# Matching a nanobody to a NifU helical surface

How can a binder cover a surface where oily side chains lie among carboxylates and hydroxyls? Burying the oily groups releases water favorably, but burying the polar ones costs energy unless they find new partners. This is the problem posed by a mostly helical site on the NIF system FeS cluster assembly NifU C-terminal domain-containing protein.

Target sequence: MTVSETIIEDALETMRPFLKKDGGDVELVSYENKVVTLKLLGACSTCSISHFTMKAGLEETIKNMLPEVLEVLAVE

The binder is a 116-residue nanobody (VHH), starting as: QLQLVESGGGLVQAGGSLRLSCTASGSTVAMGWFRQGPGKEREFVAYIVLILDRIYYADSVKGRFTISRDNAKNTLYLQMNSLKSEDTAVYYCAAIDPSLYVRWVWGKGTRVTVSS

Predicted starting complex, target first:
Amino acid sequence: MTVSETIIEDALETMRPFLKKDGGDVELVSYENKVVTLKLLGACSTCSISHFTMKAGLEETIKNMLPEVLEVLAVE
Amino acid sequence: QLQLVESGGGLVQAGGSLRLSCTASGSTVAMGWFRQGPGKEREFVAYIVLILDRIYYADSVKGRFTISRDNAKNTLYLQMNSLKSEDTAVYYCAAIDPSLYVRWVWGKGTRVTVSS
Repeated sequence: MTVSETIIEDALETMRPFLKKDGGDVELVSYENKVVTLKLLGACSTCSISHFTMKAGLEETIKNMLPEVLEVLAVE
Repeated sequence: QLQLVESGGGLVQAGGSLRLSCTASGSTVAMGWFRQGPGKEREFVAYIVLILDRIYYADSVKGRFTISRDNAKNTLYLQMNSLKSEDTAVYYCAAIDPSLYVRWVWGKGTRVTVSS
């Protein structure tokens, strides 16, 4: 893993306890052209707002820890 | 709600040292320091991720700044040595508040001025 990917993985690990409390998890799919692509795992059947909130928190954490990131995308 | 109170800022001559403190009102899982210099965007300085036992520094401060934490006091420290004029900034403490669904909480900042 590159240094940048290691920083992104640390950001994800910081957030995993909160995701796992909601029955979820996250995977780094790629980091290319300063765009982070994540896969949000697990389901919360009532959680469309929580999913958006968790994606926003992941994006904020990643951008705080790796400021070069231009965009964070989530795939399902 | 988590609150962060910074202290320790001030005026110091180049080559000097300062120690910043940030006391959190409750438990945190990650804490860090950011700074905003005159006419610049806020930039990352250092952070500690407690659940990973990991510390990261911005390249511009490596070897000069040291982050540490006193868990008993919920206090984050930034020891700043060999200060340069470009270190002049408002330094902000930030932490993840687990009760706000993984949102970062920010202090009001403490000003550091490095004179030549």

All structures and outcomes here are computed predictions, and none comes from an experiment. Numbering is sequential along each chain, with no antibody scheme applied. Each design makes substitutions in the template, the best binder so far, and is compared with it.

## 1. Positions 30 and 96

Up, down or flat: how do isoleucine in place of Ala30 and leucine in place of Ile96 affect predicted binding?

Result: Up, by a wide margin. The starting nanobody has no reliable placement on the target, but this design does. Ile30 rests against target Thr14 and Met65, while Leu96 grazes target Thr14, Met15 and Thr61. Better nonpolar coverage is a plausible cause, though neither substitution can be credited alone. This becomes the template.

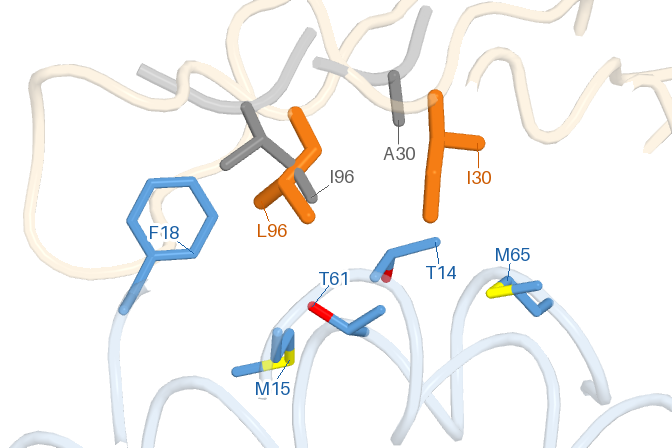
Ile30 and Leu96 near target Thr14, Met15, Thr61 and Met65, with old side chains gray, new ones orange and target residues blue. Dashes in these pictures mark polar contacts in a single prediction; the text counts only contacts that most of the models share.

## 2. Position 96

Can arginine in place of Leu96 be regarded as beneficial for engaging the target?

Result: No, it is predicted to be detrimental. Where leucine makes only light contact, arginine presses on target Thr14 and Met15 and hydrogen-bonds to that threonine's side chain and backbone. However, binder Pro98 loses target Phe18. The new bonds may not repay that loss and the cost of putting a charge among nonpolar groups.

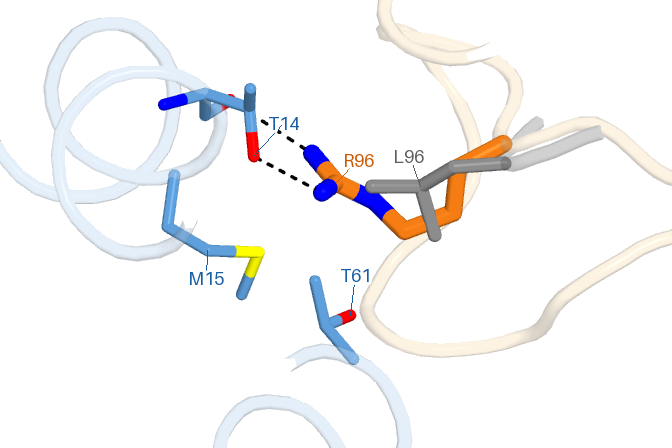
Arginine in place of Leu96, with target Thr14, Met15 and Thr61.

## 3. Positions 49 and 56

Would leucine in place of Val49 and aspartate in place of Tyr56 tighten or loosen the modelled grip?

Result: Loosen it greatly. No dependable complex emerges. In the template, Val49 skims target Asp10, Thr14 and Met65, while Tyr56 covers target Ile7 and Asp10 and hydrogen-bonds to the latter. Aspartate removes the ring and probably repels that carboxylate, although the bulkier leucine may contribute.

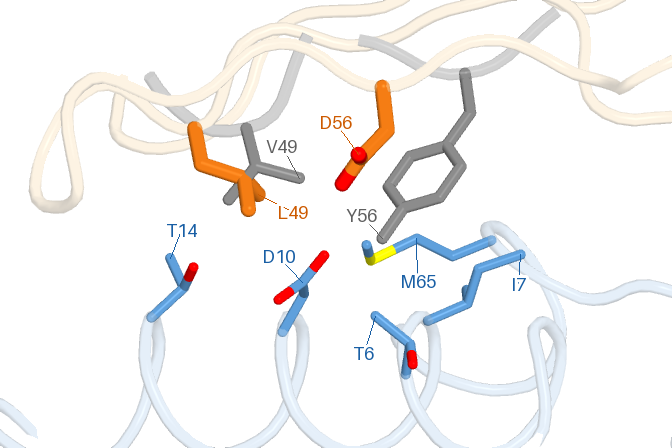
Leu49 and Asp56 substitutions, with target Ile7, Asp10, Thr14 and Met65.

## 4. Positions 49 and 52

Do arginine in place of Val49 and lysine in place of Leu52 leave binding unchanged?

Result: No, predicted binding goes down. Arg49 forms a salt bridge with target Asp10, but Lys52 gives up leucine's contact there and finds no stable partner. Binder Tyr56 loses its hydrogen bond to the same aspartate, and binder Tyr47 switches its bond from the target's Met65 backbone to Asp10. The added charge seems to disturb an existing network.

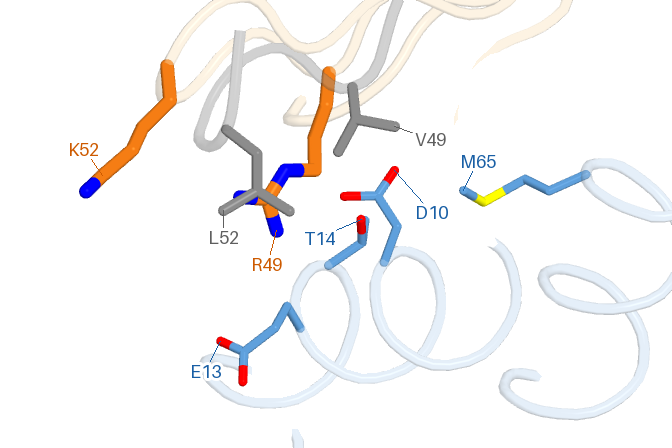
Arg49 and Lys52 substitutions, with target Asp10, Glu13, Thr14 and Met65.

## 5. Position 51

Will aspartate in place of Ile51 let the binder engage the target more strongly?

Result: No, about as strongly, according to the prediction. Isoleucine lies against target Thr14, whereas aspartate makes no lasting contact. That packing therefore appears dispensable. The template keeps Ile51.

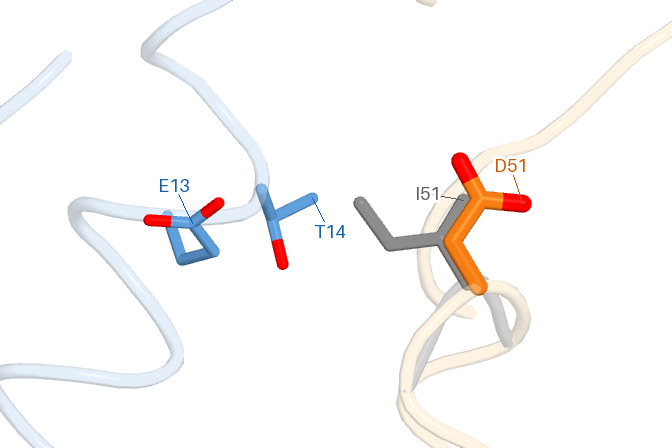
Aspartate in place of Ile51, with target Glu13 and Thr14.

## 6. Positions 30 and 54

Is the design with leucine in place of Ile30 and threonine in place of Arg54 predicted to be the better binder?

Result: No, predicted far worse. It cannot be placed with confidence. Threonine cannot reproduce arginine's salt bridge to target Asp10, and leucine's different branching may fit target Thr14 and Met65 less well. Either substitution could be responsible.

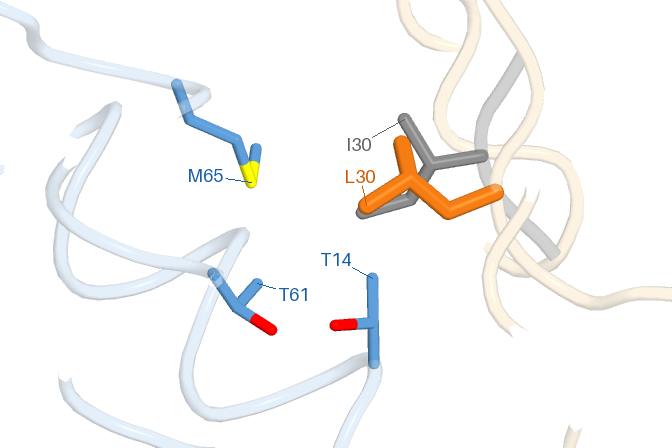
Leucine in place of Ile30, with target Thr14, Thr61 and Met65.

## 7. Positions 54 and 96

Up, down or flat: where does predicted binding go with serine in place of Arg54 and tyrosine in place of Leu96?

Result: Down. Ser54 trades the salt bridge to target Asp10 for a hydrogen bond, and Tyr96 only brushes target Met15, Gly57 and Thr61. Binder Pro98 gains target Met15, but binder Val102 loses it, and binder Tyr101 leaves target Thr53. Both the lost charge pairing and the shifted loop contacts may matter.

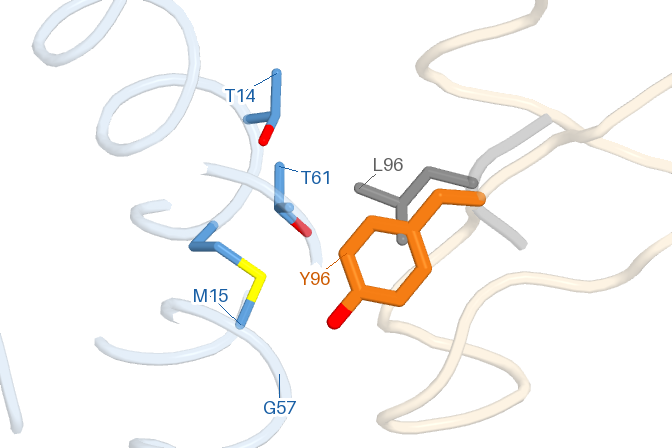
Tyrosine in place of Leu96, with target Met15, Gly57 and Thr61.

## 8. Positions 98 and 104

Can methionine in place of Pro98 and tyrosine in place of Trp104 be considered beneficial?

Result: No, they are predicted to be highly detrimental. The binding geometry becomes uncertain. In the template, Pro98 meets target Phe18, while Trp104 spans target Glu60, Thr61 and Asn64 and hydrogen-bonds to the threonine. Tyrosine's smaller ring may cover that patch poorly, and losing proline may slacken the loop.

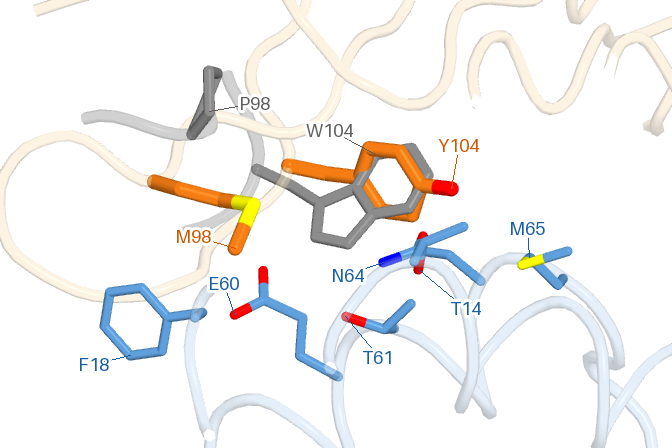
Met98 and Tyr104 substitutions, with target Phe18, Glu60, Thr61 and Asn64.

## 9. Positions 51 and 104

Would lysine in place of Ile51 and glutamine in place of Trp104 tighten or loosen the predicted hold?

Result: Loosen it sharply. No convincing arrangement remains. Glutamine can donate a hydrogen bond but lacks the broad face that tryptophan lays over target Glu60, Thr61 and Asn64. Since Ile51's contact with target Thr14 seems expendable in design 5, tryptophan's loss is the likelier cause.

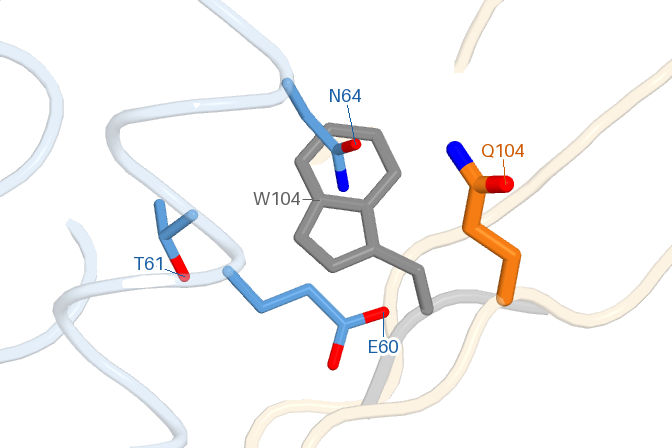
Glutamine in place of Trp104, with target Glu60, Thr61 and Asn64.

## 10. Positions 29 and 102

Do aspartate in place of Val29 and glycine in place of Val102 leave binding unchanged?

Result: Yes, predicted binding is essentially unchanged. Val29's packing on target Phe18 gives way to faint contact with target Thr14 and Pro17. Val102's packing on target Met15 becomes a light touch across that residue and its surroundings. Binder Leu96 settles onto target Thr14, which may compensate. Neither substitution is kept.

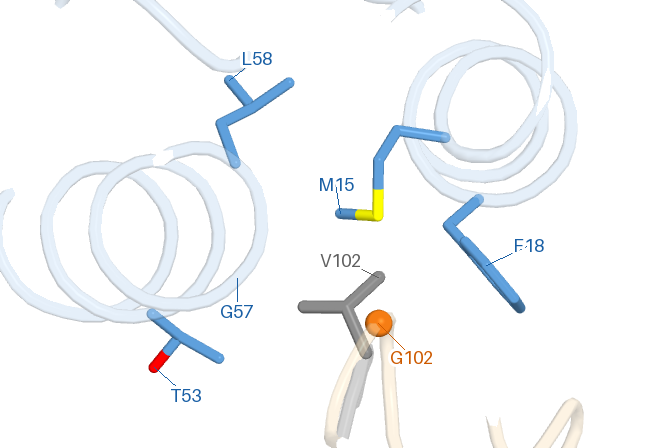
Glycine in place of Val102, with target Met15, Phe18 and Gly57.

## 11. Positions 30 and 51

Will methionine in place of Ile30 and asparagine in place of Ile51 make the binder engage more strongly?

Result: No, it is expected to engage less strongly. Met30 still meets target Thr14 and Met65, while Asn51 loses target Thr14, a loss tolerated in design 5. The contacts do not explain the decline, though methionine's flexibility may carry a cost.

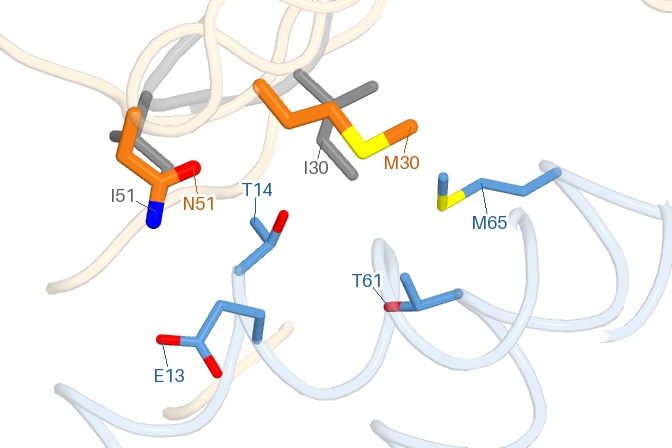
Met30 and Asn51 substitutions, with target Glu13, Thr14 and Met65.

## 12. Positions 47 and 56

Do asparagine in place of Tyr47 and phenylalanine in place of Tyr56 give the better predicted binder?

Result: No, predicted worse. Tyr47 lies against target Met65 and hydrogen-bonds to its backbone, whereas the shorter asparagine scarcely reaches target Asn64 and Met65. Phe56 keeps target Ile7 but, lacking a hydroxyl, loses the bond to target Asp10. The two missing hydrogen bonds probably contribute.

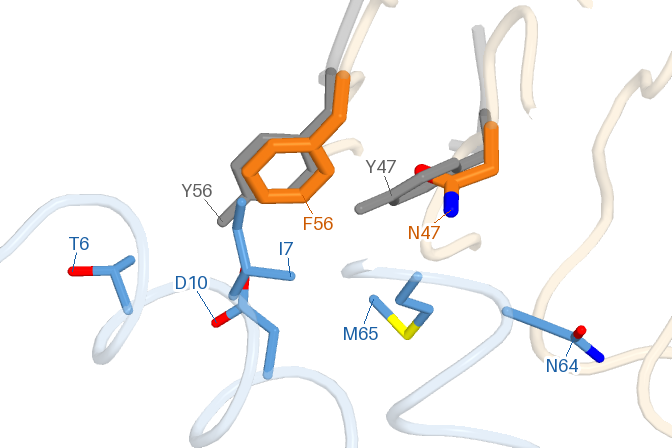
Asn47 and Phe56 substitutions, with target Ile7, Asp10, Asn64 and Met65.

## 13. Positions 51 and 54

Up, down or flat: how does computed binding respond to valine in place of Ile51 and glycine in place of Arg54?

Result: Down, steeply. The nanobody has no well-defined position. Valine merely trims a side chain touching target Thr14, whereas glycine removes the one that pairs with target Asp10 and makes the backbone more flexible. Position 54 is the stronger suspect.

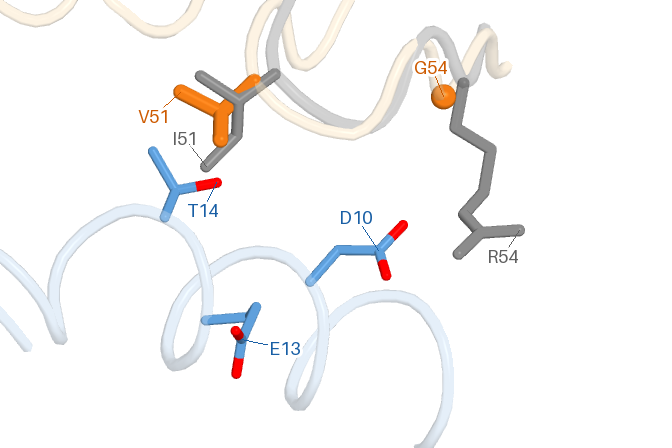
Val51 and Gly54 substitutions, with target Asp10, Glu13 and Thr14.

## 14. Positions 47 and 56

Can leucine in place of Tyr47 and serine in place of Tyr56 be regarded as beneficial?

Result: No, they are modelled as severely detrimental. No trustworthy complex is found. Leucine's side chain cannot hydrogen-bond to the target's Met65 backbone, and serine is probably too short to cover target Ile7 and reach Asp10.

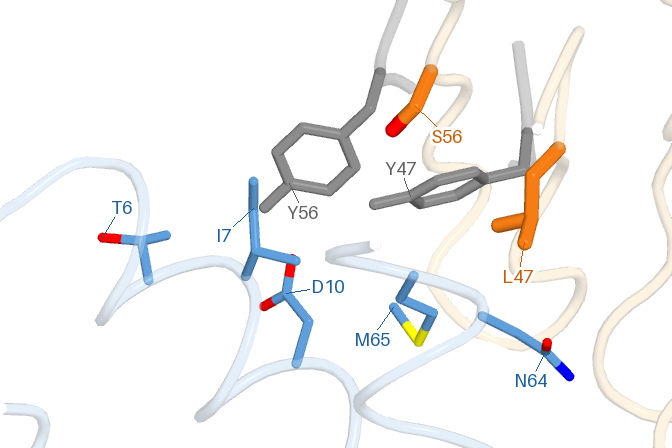
Leu47 and Ser56 substitutions, with target Ile7, Asp10 and Met65.

## 15. Position 104

Would glutamate in place of Trp104 tighten or loosen the predicted grip?

Result: Loosen it drastically. This substitution alone leaves the binder without a reliable placement, which isolates the importance of position 104. Glutamate removes the indole that covers target Glu60, Thr61 and Asn64 and bonds to the threonine. Its charge may also repel target Glu60.

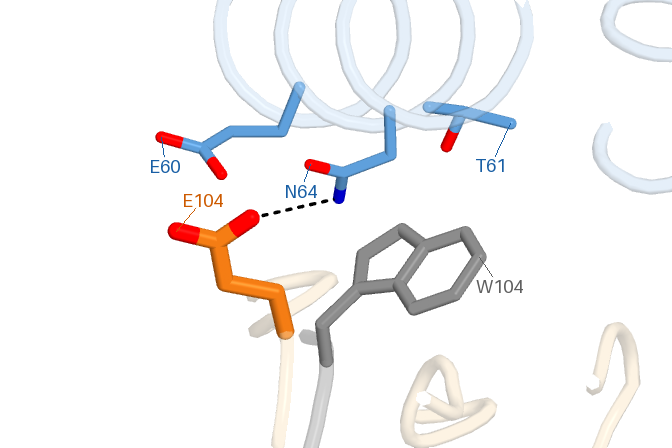
Glutamate in place of Trp104, with target Glu60, Thr61 and Asn64.

## 16. Positions 47 and 56

Do phenylalanine in place of Tyr47 and valine in place of Tyr56 leave binding unchanged?

Result: No, predicted binding falls a long way. The complex is poorly defined, and neither side chain can supply the hydrogen bonds to target Met65 and Asp10. Design 12 also lacks both bonds yet suffers less, suggesting that a ring at binder position 56 has value of its own.

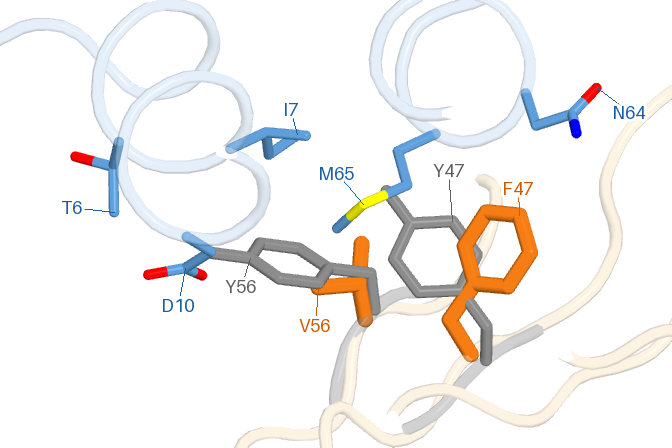
Phe47 and Val56 substitutions, with target Ile7, Asp10 and Met65.

## 17. Positions 96 and 98

Will phenylalanine in place of Leu96 and tyrosine in place of Pro98 strengthen engagement?

Result: No, predicted engagement weakens. Phe96 sits more firmly on target Met15 than leucine does, and Tyr98 retains target Phe18. Elsewhere, binder Ile30 loses target Met65 and binder Tyr101 loses target Thr53. The larger rings may prop other parts of the interface apart.

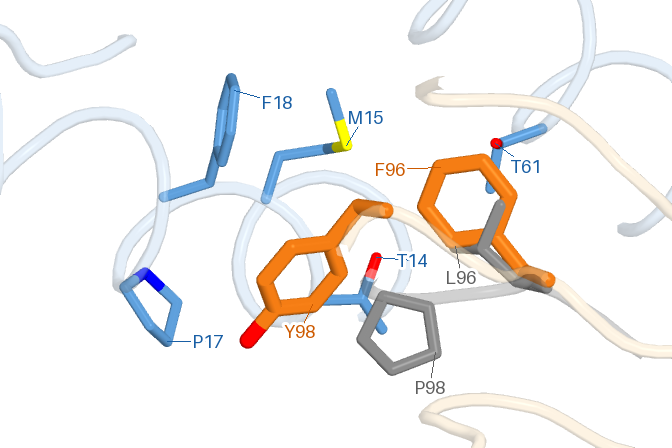
Phe96 and Tyr98 substitutions, with target Thr14, Met15 and Phe18.

## 18. Positions 52 and 101

Is the design with asparagine in place of Leu52 and phenylalanine in place of Tyr101 predicted to be the better binder?

Result: Yes, predicted far better. Asn52 hydrogen-bonds to target Asp10, where leucine only packs, and Phe101 keeps tyrosine's contact with target Thr53. Binder Val49 now packs against target Asp10 and binder Ile51 against target Glu13, while binder Arg54 loses its packing but keeps its salt bridge. An amide plausibly suits the carboxylate better than a hydrocarbon does, although the substitutions are not tested separately. Both enter the template.

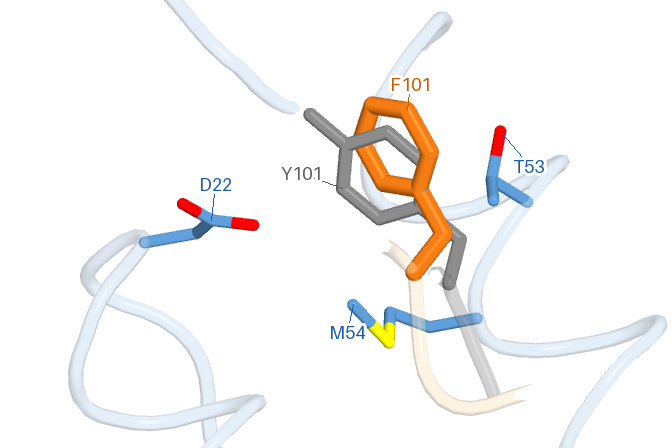
Phenylalanine in place of Tyr101, with target Asp22, Thr53 and Met54.

## 19. Position 29

Up, down or flat: how does threonine in place of Val29 affect predicted binding?

Result: Up. Threonine, similar to valine in shape, preserves the packing on target Thr14 and Phe18 and adds a hydrogen bond to the target's Thr14 backbone. Binder Leu96 gains packing on target Thr14 and Met15, while binder Ile51 leaves target Glu13. Adding a polar bond without sacrificing fit likely explains the gain. The substitution is kept.

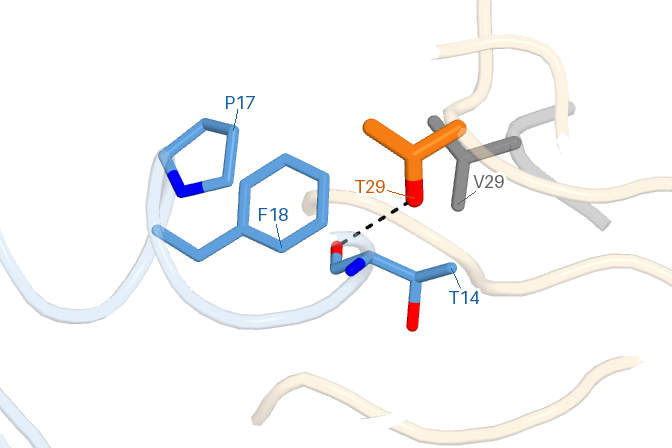
Threonine in place of Val29, with target Thr14, Pro17 and Phe18.

## What this target wants

Design 19 is the best overall and is predicted to bind far better than the start. It carries the Thr29, Ile30, Asn52, Leu96 and Phe101 substitutions.

Final sequence: QLQLVESGGGLVQAGGSLRLSCTASGSTTIMGWFRQGPGKEREFVAYIVLINDRIYYADSVKGRFTISRDNAKNTLYLQMNSLKSEDTAVYYCAALDPSLFVRWVWGKGTRVTVSS

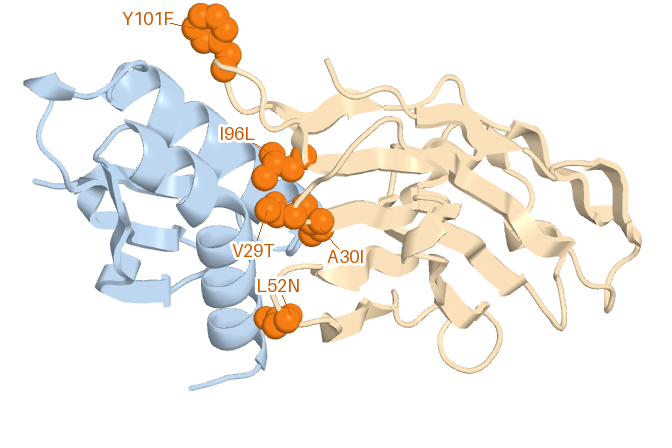
The whole final complex, with the target pale blue, the binder pale orange and side chains that differ from the start as orange spheres.

Around target Asp10, the predictions favor a salt bridge from binder Arg54 and hydrogen bonds from binder Asn52 and Tyr56, whose ring also covers target Ile7. Along the helix bearing target Thr61 and Met65, they favor aromatics that can donate hydrogen bonds: binder Trp104 and, on evidence from paired substitutions only, Tyr47.

Over target Thr14, Met15 and Phe18, they favor compact, largely nonpolar side chains, supplied by binder Ile30, Leu96, Pro98 and Val102, with Thr29 adding a bond to the target backbone. Binder Phe101 covers target Thr53. Binder Phe34 and Phe44 meet target Asn64 and Pro67, but their importance is untested. Positions 51 and 102 each tolerate at least one drastic change.

The predictions disfavor replacing binder Trp104, and they disfavor every design lacking Arg54 or Tyr56. They also argue against arginine or large rings at position 96, and against adding positive charges at both 49 and 52. An extra contact is a poor trade when it displaces those already in place.